# Shaping a nanobody against a YfbM family protein

The target was a YfbM family protein from an unclassified Roseateles bacterium, possibly a single domain of it.

Target sequence: MGLYASFRPIDEDTAQSLRDDPEAIERLYDEEEEIEDPADLGIVDVDKAWHGLHFLLSAIAEAAGAGEDAPLAQAVLGGDPVSEDEDVRVLDAAKVREIADALATITEDQLRQAFDPEAMAAADIYPDIWVRDGEEALDYLLHYFPALAGFYRATAASGRGALLSIG

Starting nanobody: QVQLVESGGGLVQAGDSLRLSCAASGLRFRLSTLGWFRQAPGREREFVASINMLGKTRYGTDSVKGRFAISRDNAKNTMYLQMNSLKPEDTAVYYCAARDMANVLGNFQYWGQGTQVTVSS

Structure prediction before any mutation:
């Protein structure tokens, strides 16, 4: 089984509860499983594309002279951790809007230009398919980018923060 | 804060084996690339071995490959270096190192203070 990344919109009260009480995450997941369809909750999963997307967006930000704190560099692996044992992070609504705005400016050509299989392999970008699969691996990333951008656009429009997880 | 602590160094005879450990805290261990480096007196620090989050290993020189084995135990947040058939030229301070998943530059960000390995002839 692989490592998959999920994106969930959360309201400000929920985000604050998670920052204050690490165990609140389990209650949130339990409530979600019992009551609602993930798609109806605005939850998006980008499969194993998360690390590759992070690489491309970070490279685009760096080319524009921005650092690790740039909104693009935070879209996949940003946020404040709320769990020691699991990769779970929260973004407030203001940061979600910043990231949504930044992602809206990204073109397919920029993503293609950022794709660098040798650099990705050297940086141990999960799941290490970049040199092996070449353009097919790029197509895989391009397939999931709209889902990532769509998550941020919809979540920003609803004025909410986000919960990011890899598991 | 991220801390890496090496242990298991010491004085051994040529031909002996030794196992180094690196205990990590303050990082997402299972989502990090981990490595060992060594530095002999008067020489530059050199790459010994690394192991990524998929368990894929890399070794620095042919003389290390086949004698040394890097491994990781994600449940214990600990990395190991098994060193067999030790030679006097393996004498060095051995450092563990780590790189977080968000780092796209490929360089190691975090370093331990090192453990001395001395191999007498």
């Amino acid at each position: 089984m692989g490592l998959y990344a999920s994106f969930r919109p959360i309201d400000e009260d929920t985000a604050q509860s998670l920052r204050d009480d690490p165990e609140a995450i389990e209650r949130l997941y339990d409530e979600e499983e019992e009551i609602e369809d993930p798609a109806d909750l605005g939850i998006v999963d980008v499969d194993k594309a998360w690390h590759g997307l992070h690489f491309l967006l970070s490279a685009i930000a760096e080319a524009a002279g921005a650092g690790e704190d740039a909104p693009l560099a935070q879209a996949v692996l940003g946020g404040d951790p709320v769990s020691e044992d699991e990769d779970v992070r929260v973004l407030d609504a203001a940061k979600v809007r910043e990231i949504a705005d930044a992602l809206a400016t990204i073109t397919e050509d920029q993503l293609r230009q950022a794709f660098d299989p040798e650099a990705m392999a050297a940086a141990d970008i999960y799941p290490d398919i970049w040199v092996r699969d070449g353009e097919e691996a790029l197509d895989y990333l391009l397939h999931y980018f709209p889902a990532l951008a769509g998550f941020y656009r919809a979540t920003a429009a609803s004025g909410r923060g986000a919960l990011l997880s890899i598991g | 804060q991220v801390q890496l602590v090496e242990s298991g160094g010491g004085l051994v005879q040529a031909g002996d084996s030794l196992r180094l450990s690196c205990a990590a805290s303050g990082l997402r261990f299972r989502l990090s690339t981990l490595g060992w480096f060594r530095q002999a007196p008067g020489r530059e620090r050199e790459f010994v071995a690394s192991i990524n989050m998929l368990g894929k290993t890399r070794y620095g020189t042919d003389s290390v490959k086949g004698r040394f084995a890097i491994s990781r135990d994600n449940a214990k947040n600990t990395m190991y270096l098994q060193m067999n058939s030790l030679k006097p030229e393996d004498t060095a301070v051995y450092y563990c190192a780590a790189r977080d998943m968000a780092n796209v530059l490929g360089n190691f960000q975090y370093w331990g203070q090192g453990t001395q390995v001395t191999v007498s002839s």

The target's site combined helical residues (W50, H51, H54, F55, S58), nonpolar side chains nearby (L3, L77, I166) and two acidic loops, one bearing E86 and D87, the other running from D124 through Y126 to D128. The nanobody reached it with all three binding loops, CDR1 to CDR3. Numbering is sequential along each chain and follows no antibody scheme.

All structures and binding changes were computed by a prediction model, not measured. Each step was compared with the template, the best design up to that point.

## CDR2 and the target's D124–D128 loop

Step 1, R58→K, was predicted to be tolerated, and the template stayed as it was. The arginine had no steady partner, and the lysine only grazed the target's D124. The exchange kept a positive charge near this acidic loop, which may be why it mattered little.

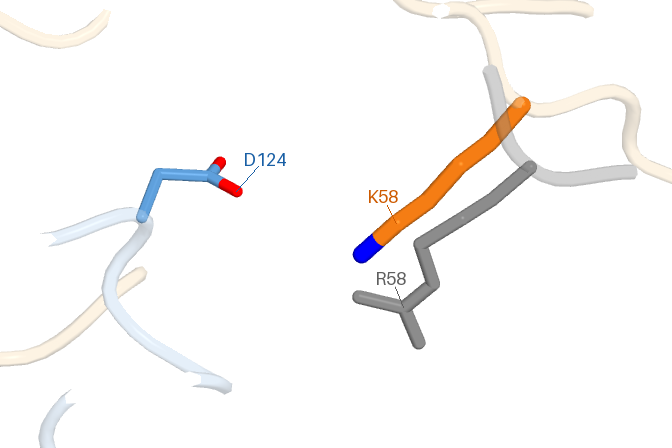
R58→K beside target D124, with the old side chain in gray, the new one in orange and target residues in blue. Each close-up shows one of several predicted models, with close polar atoms joined by dashes; some don't hold up in repeat predictions, and the text doesn't count them.

In step 2, M53→S ranked about level with the template and was not adopted. Methionine had rested against the target's Y126, whereas the short, polar serine made no lasting contact. That ring contact appeared dispensable in this setting.

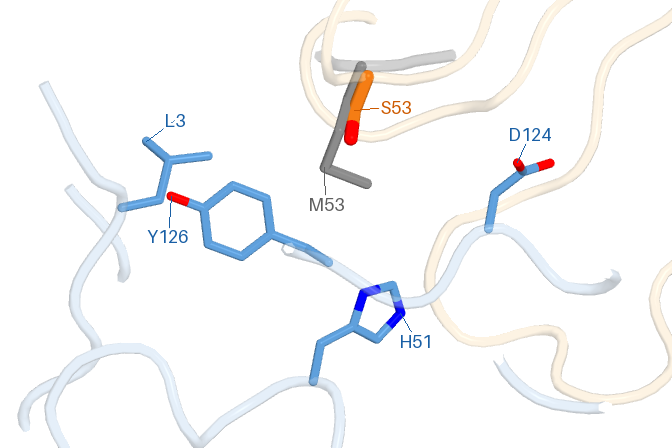
M53→S with target L3, H51, D124 and Y126.

With L54→I in step 3, predicted affinity rose, and the variant became the template. Isoleucine kept leucine's contact with target Y126 and also reached L3, while the binder's M53 gained target L3 and W50. The binder's T33 and R99 lost polar bonds to target D124, so a better nonpolar fit may have outweighed those losses.

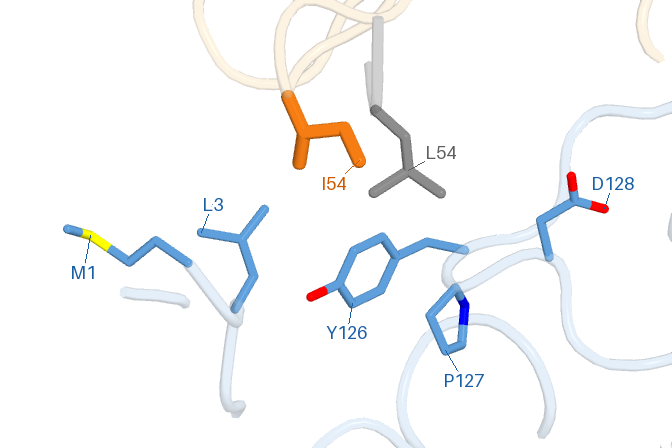
L54→I with target L3, Y126, P127 and D128.

## Across the three binding loops

Step 4, L31→I, was disfavored by the calculation and dropped. Leucine had touched target D87 and I166, but isoleucine retained only D87. Moving the side chain's branch closer to the backbone probably cost a useful hydrophobic contact, even though the binder's T33 regained its hydrogen bond to target D124.

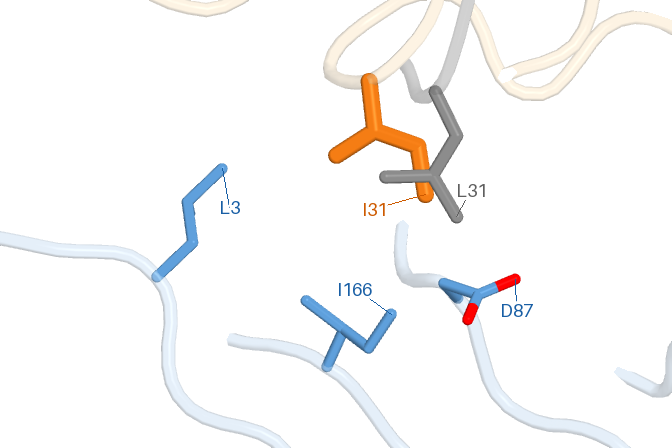
L31→I with target L3, D87 and I166.

Step 5 combined N52→Y + R99→W, which ranked far lower and was discarded. N52 had formed a hydrogen bond to target D124, and R99 to the backbone of target A123. The aromatic replacements lay against these residues without bonding to them. Crowding a carboxylate while removing polar partners is a plausible cause, although neither edit could be blamed individually.

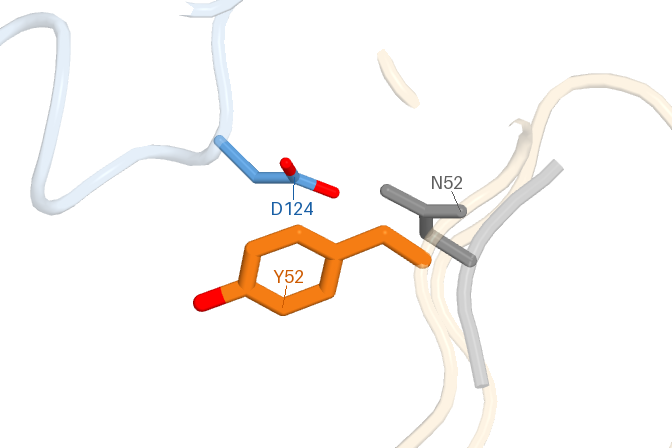
N52→Y beside target D124.

For V104→P in step 6, predicted affinity fell, so valine stayed. Both residues sat against target F55 and S58, and these local contacts did not explain the drop. Proline restricts the backbone and lacks an amide hydrogen, which may have disturbed CDR3. Farther away, the binder's M53 lost contact with target Y126.

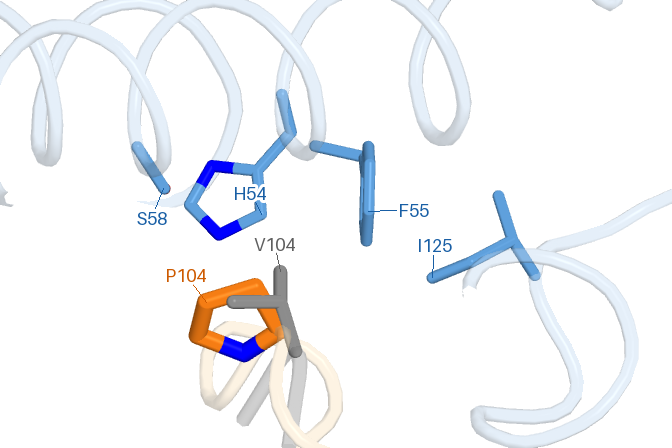
V104→P with target H54, F55, S58 and I125.

Step 7, T33→S, was neutral in the calculation and left the template unchanged. Threonine and serine each only brushed target D124, suggesting that threonine's extra methyl group contributed little.

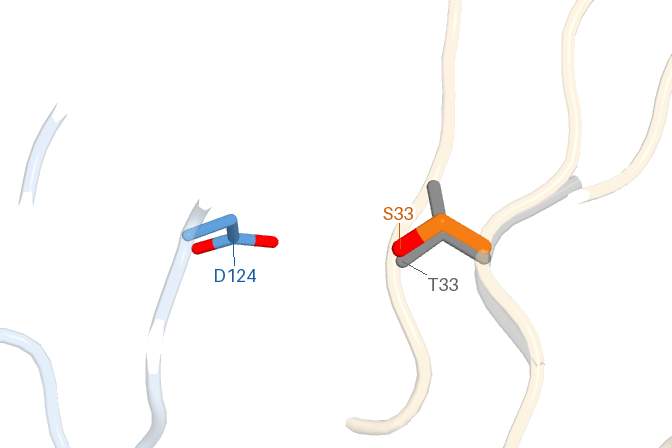
T33→S beside target D124.

## CDR3 and the target's helical surface

The edit in step 8, M101→A, was predicted to be advantageous and entered the template. Alanine gave up methionine's packing against target H51 but preserved the backbone hydrogen bond to it. Meanwhile, the binder's R28 gained contacts with target L77, E86 and R89. A smaller side chain may have let the nanobody settle more favorably, with effects reaching CDR1.

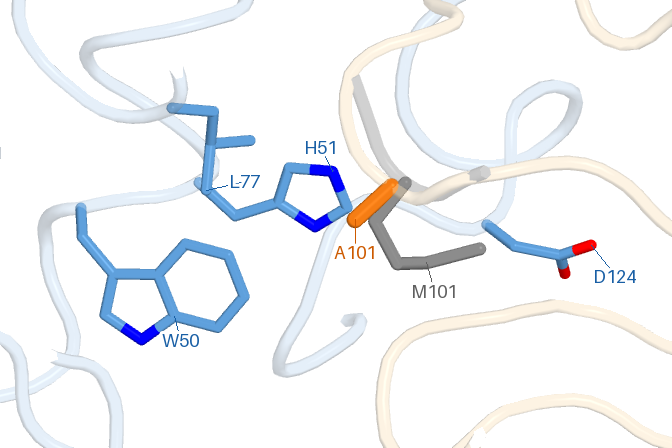
M101→A with target W50, H51, L77 and D124.

Step 9, V104→T, left predicted affinity about the same and was not retained. Threonine stayed against target F55 but lost valine's contact with S58. Its similar branched shape and ordinary backbone may explain why it was accepted where proline was not.

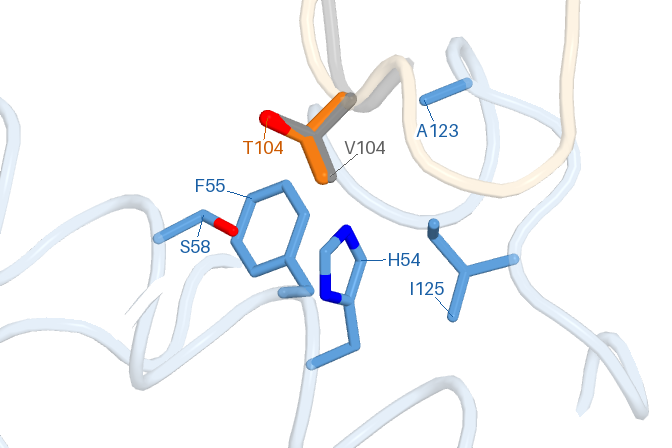
V104→T with target H54, F55, S58, A123 and I125.

In step 10, A102→S was predicted to be tolerated, and alanine remained in the template. Both residues made a backbone hydrogen bond to target H54 and touched L77. The added hydroxyl apparently found nothing useful to do.

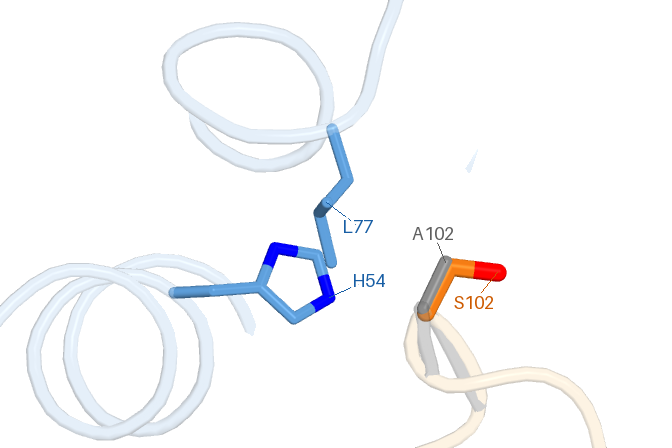
A102→S with target H54 and L77.

Step 11, A101→K, was predicted to be severely damaging and was rejected. Lysine kept the backbone bond to target H51, reached W50, L77 and I166, and formed a salt bridge with D87, while the binder's R28 lost target L77. The added contacts probably could not repay the cost of fitting a long, charged side chain into largely nonpolar surroundings.

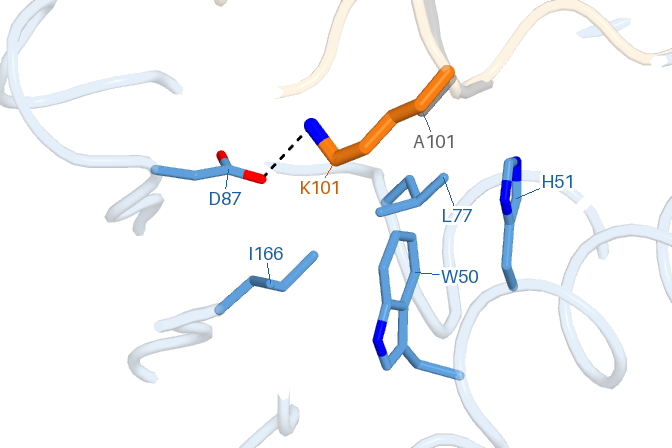
A101→K with target W50, H51, L77, D87 and I166.

## CDR1 and CDR3 around the target's W50 and L77

After L31→W in step 12, predicted affinity fell sharply, and leucine was kept. Tryptophan maintained the contact with target I166 and added L3 and D87. However, the binder's R28 lost target L77, and N52 lost its hydrogen bond to target D124. The bulky ring may have pushed other parts of the interface out of position.

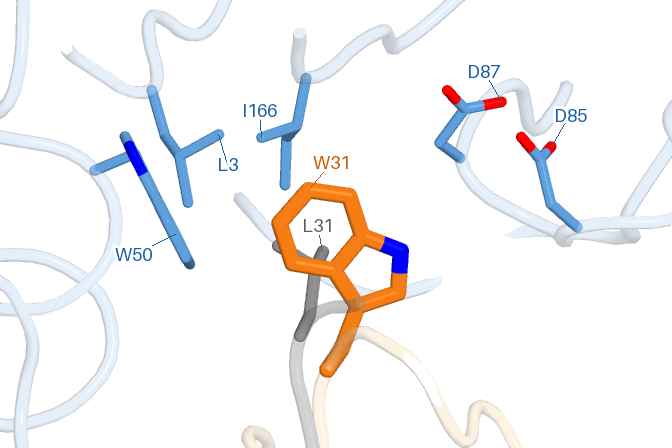
L31→W with target L3, W50, D85, D87 and I166.

Step 13, A101→S, ranked lower and was set aside. The backbone bond to target H51 survived, but the binder's N52 lost its hydrogen bond to target D124, which R99 now leaned against. Taken with methionine and lysine, serine suggested that position 101 was best served by a side chain both small and nonpolar.

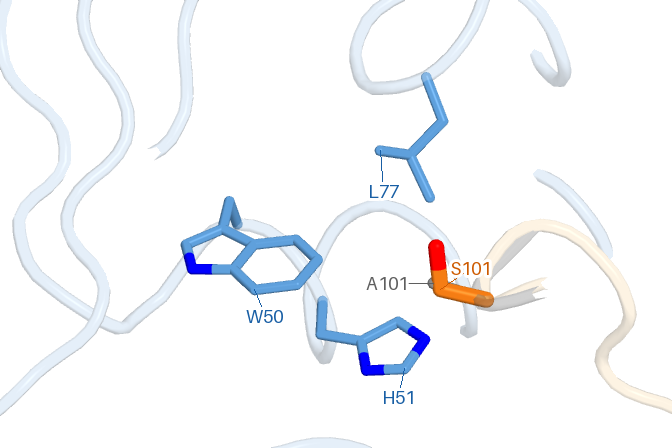
A101→S with target W50, H51 and L77.

In step 14, L27→S was disfavored by the calculation, so the template kept leucine. That leucine had only skimmed target E86, and serine had no steady contact. Yet the neighboring binder residue, R28, lost its hold on target L77, E86 and R89. L27 may therefore have acted indirectly, supporting the loop shape that presented R28.

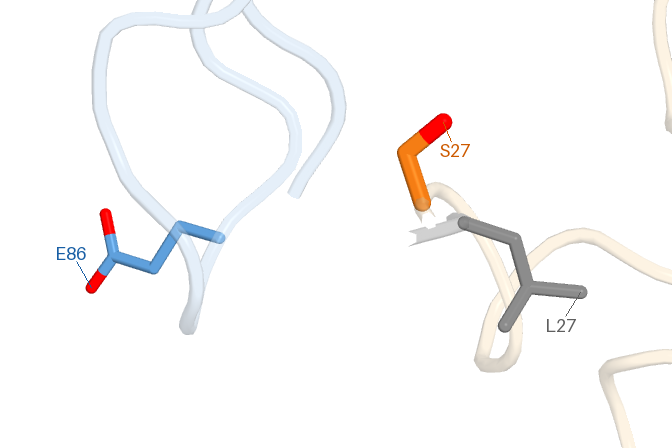
L27→S beside target E86.

## CDR1 and CDR2 at the acidic loops

Step 15, S32→A + I54→E, ranked higher, and both edits passed into the template. Neither serine nor alanine at position 32 had a steady target contact. At position 54, glutamate preserved isoleucine's contact with target Y126, added P127 and formed a hydrogen bond to the backbone of D128. Its methylene groups can lie along a ring while its carboxylate accepts a bond from a backbone amide, which may explain its fit beside an acidic loop. An internal effect of A32 remained possible, so the gain belonged to the pair.

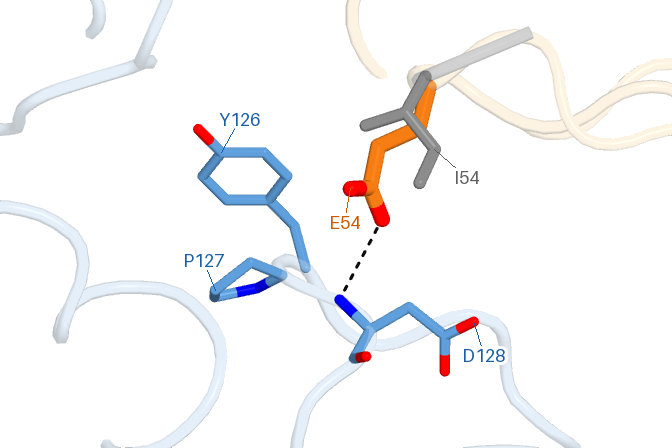
I54→E with target Y126, P127 and D128.

R30→K, in step 16, made little difference to predicted affinity and was not carried forward. Lysine kept the salt bridge with target D87 but lost arginine's hydrogen bond to the backbone of I166. The positive charge seemed to be the more relevant feature.

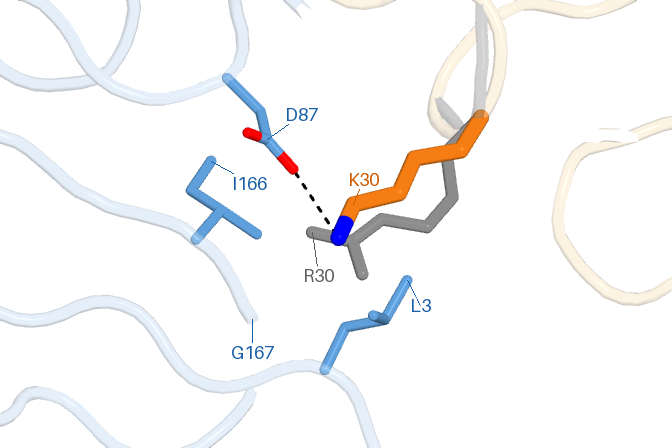
R30→K with target L3, D87, I166 and G167.

Step 17, M53→L, was predicted to be tolerated, and methionine stayed. Methionine had contacted target W50 and Y126, whereas leucine touched only Y126. Like the earlier serine, it pointed to a permissive position.

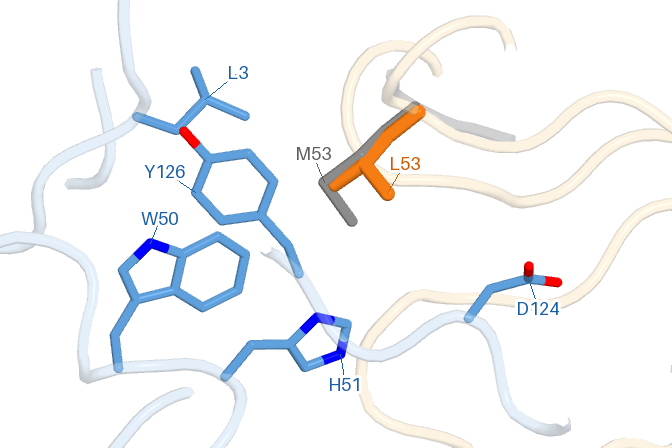
M53→L with target L3, W50, H51, D124 and Y126.

## The whole interface

The best design was the template from step 15, which differed from the start by S32→A + L54→E + M101→A. It ranked far higher than the starting nanobody, and its interface was predicted with confidence.

Final nanobody: QVQLVESGGGLVQAGDSLRLSCAASGLRFRLATLGWFRQAPGREREFVASINMEGKTRYGTDSVKGRFAISRDNAKNTMYLQMNSLKPEDTAVYYCAARDAANVLGNFQYWGQGTQVTVSS

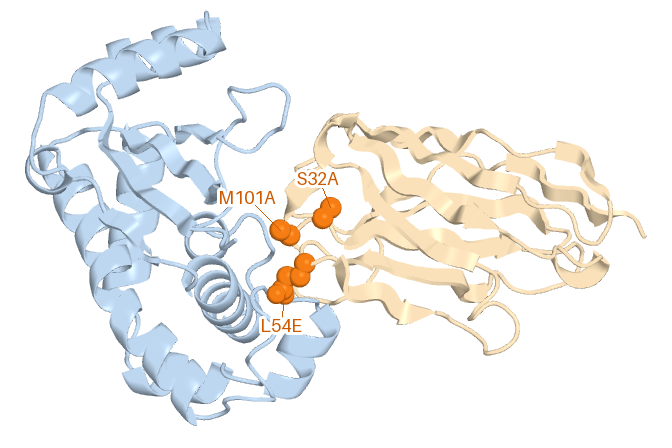
The final complex, with the target in pale blue, the binder in pale orange and side chains that differ from the start as orange spheres.

Along the target's helical surface, the predictions favored a CDR3 that bonded through its backbone, from binder positions 101 and 102 to target H51 and H54. Alanine was the best residue tried at 101, alanine or serine served at 102, and valine or threonine at 104 covered target F55.

In CDR1, they favored leucine at 31 against target W50 and I166, and leucine at 27, probably to support R28. Either arginine or lysine at 30 paired with target D87. Target D124 was surrounded by polar and basic partners in the final model, namely the binder's T33, N52, R58 and R99, while K56 paired with target D128. Glutamate at 54, tested only together with alanine at 32, suited the target's Y126–D128 stretch, and position 53 accepted varied side chains.

The predictions argued against lysine or serine at 101, isoleucine or tryptophan at 31, serine at 27, proline at 104, and aromatic residues at 52 and 99 together. The largest predicted losses all came from introducing bulkier side chains, even when those side chains touched more of the target.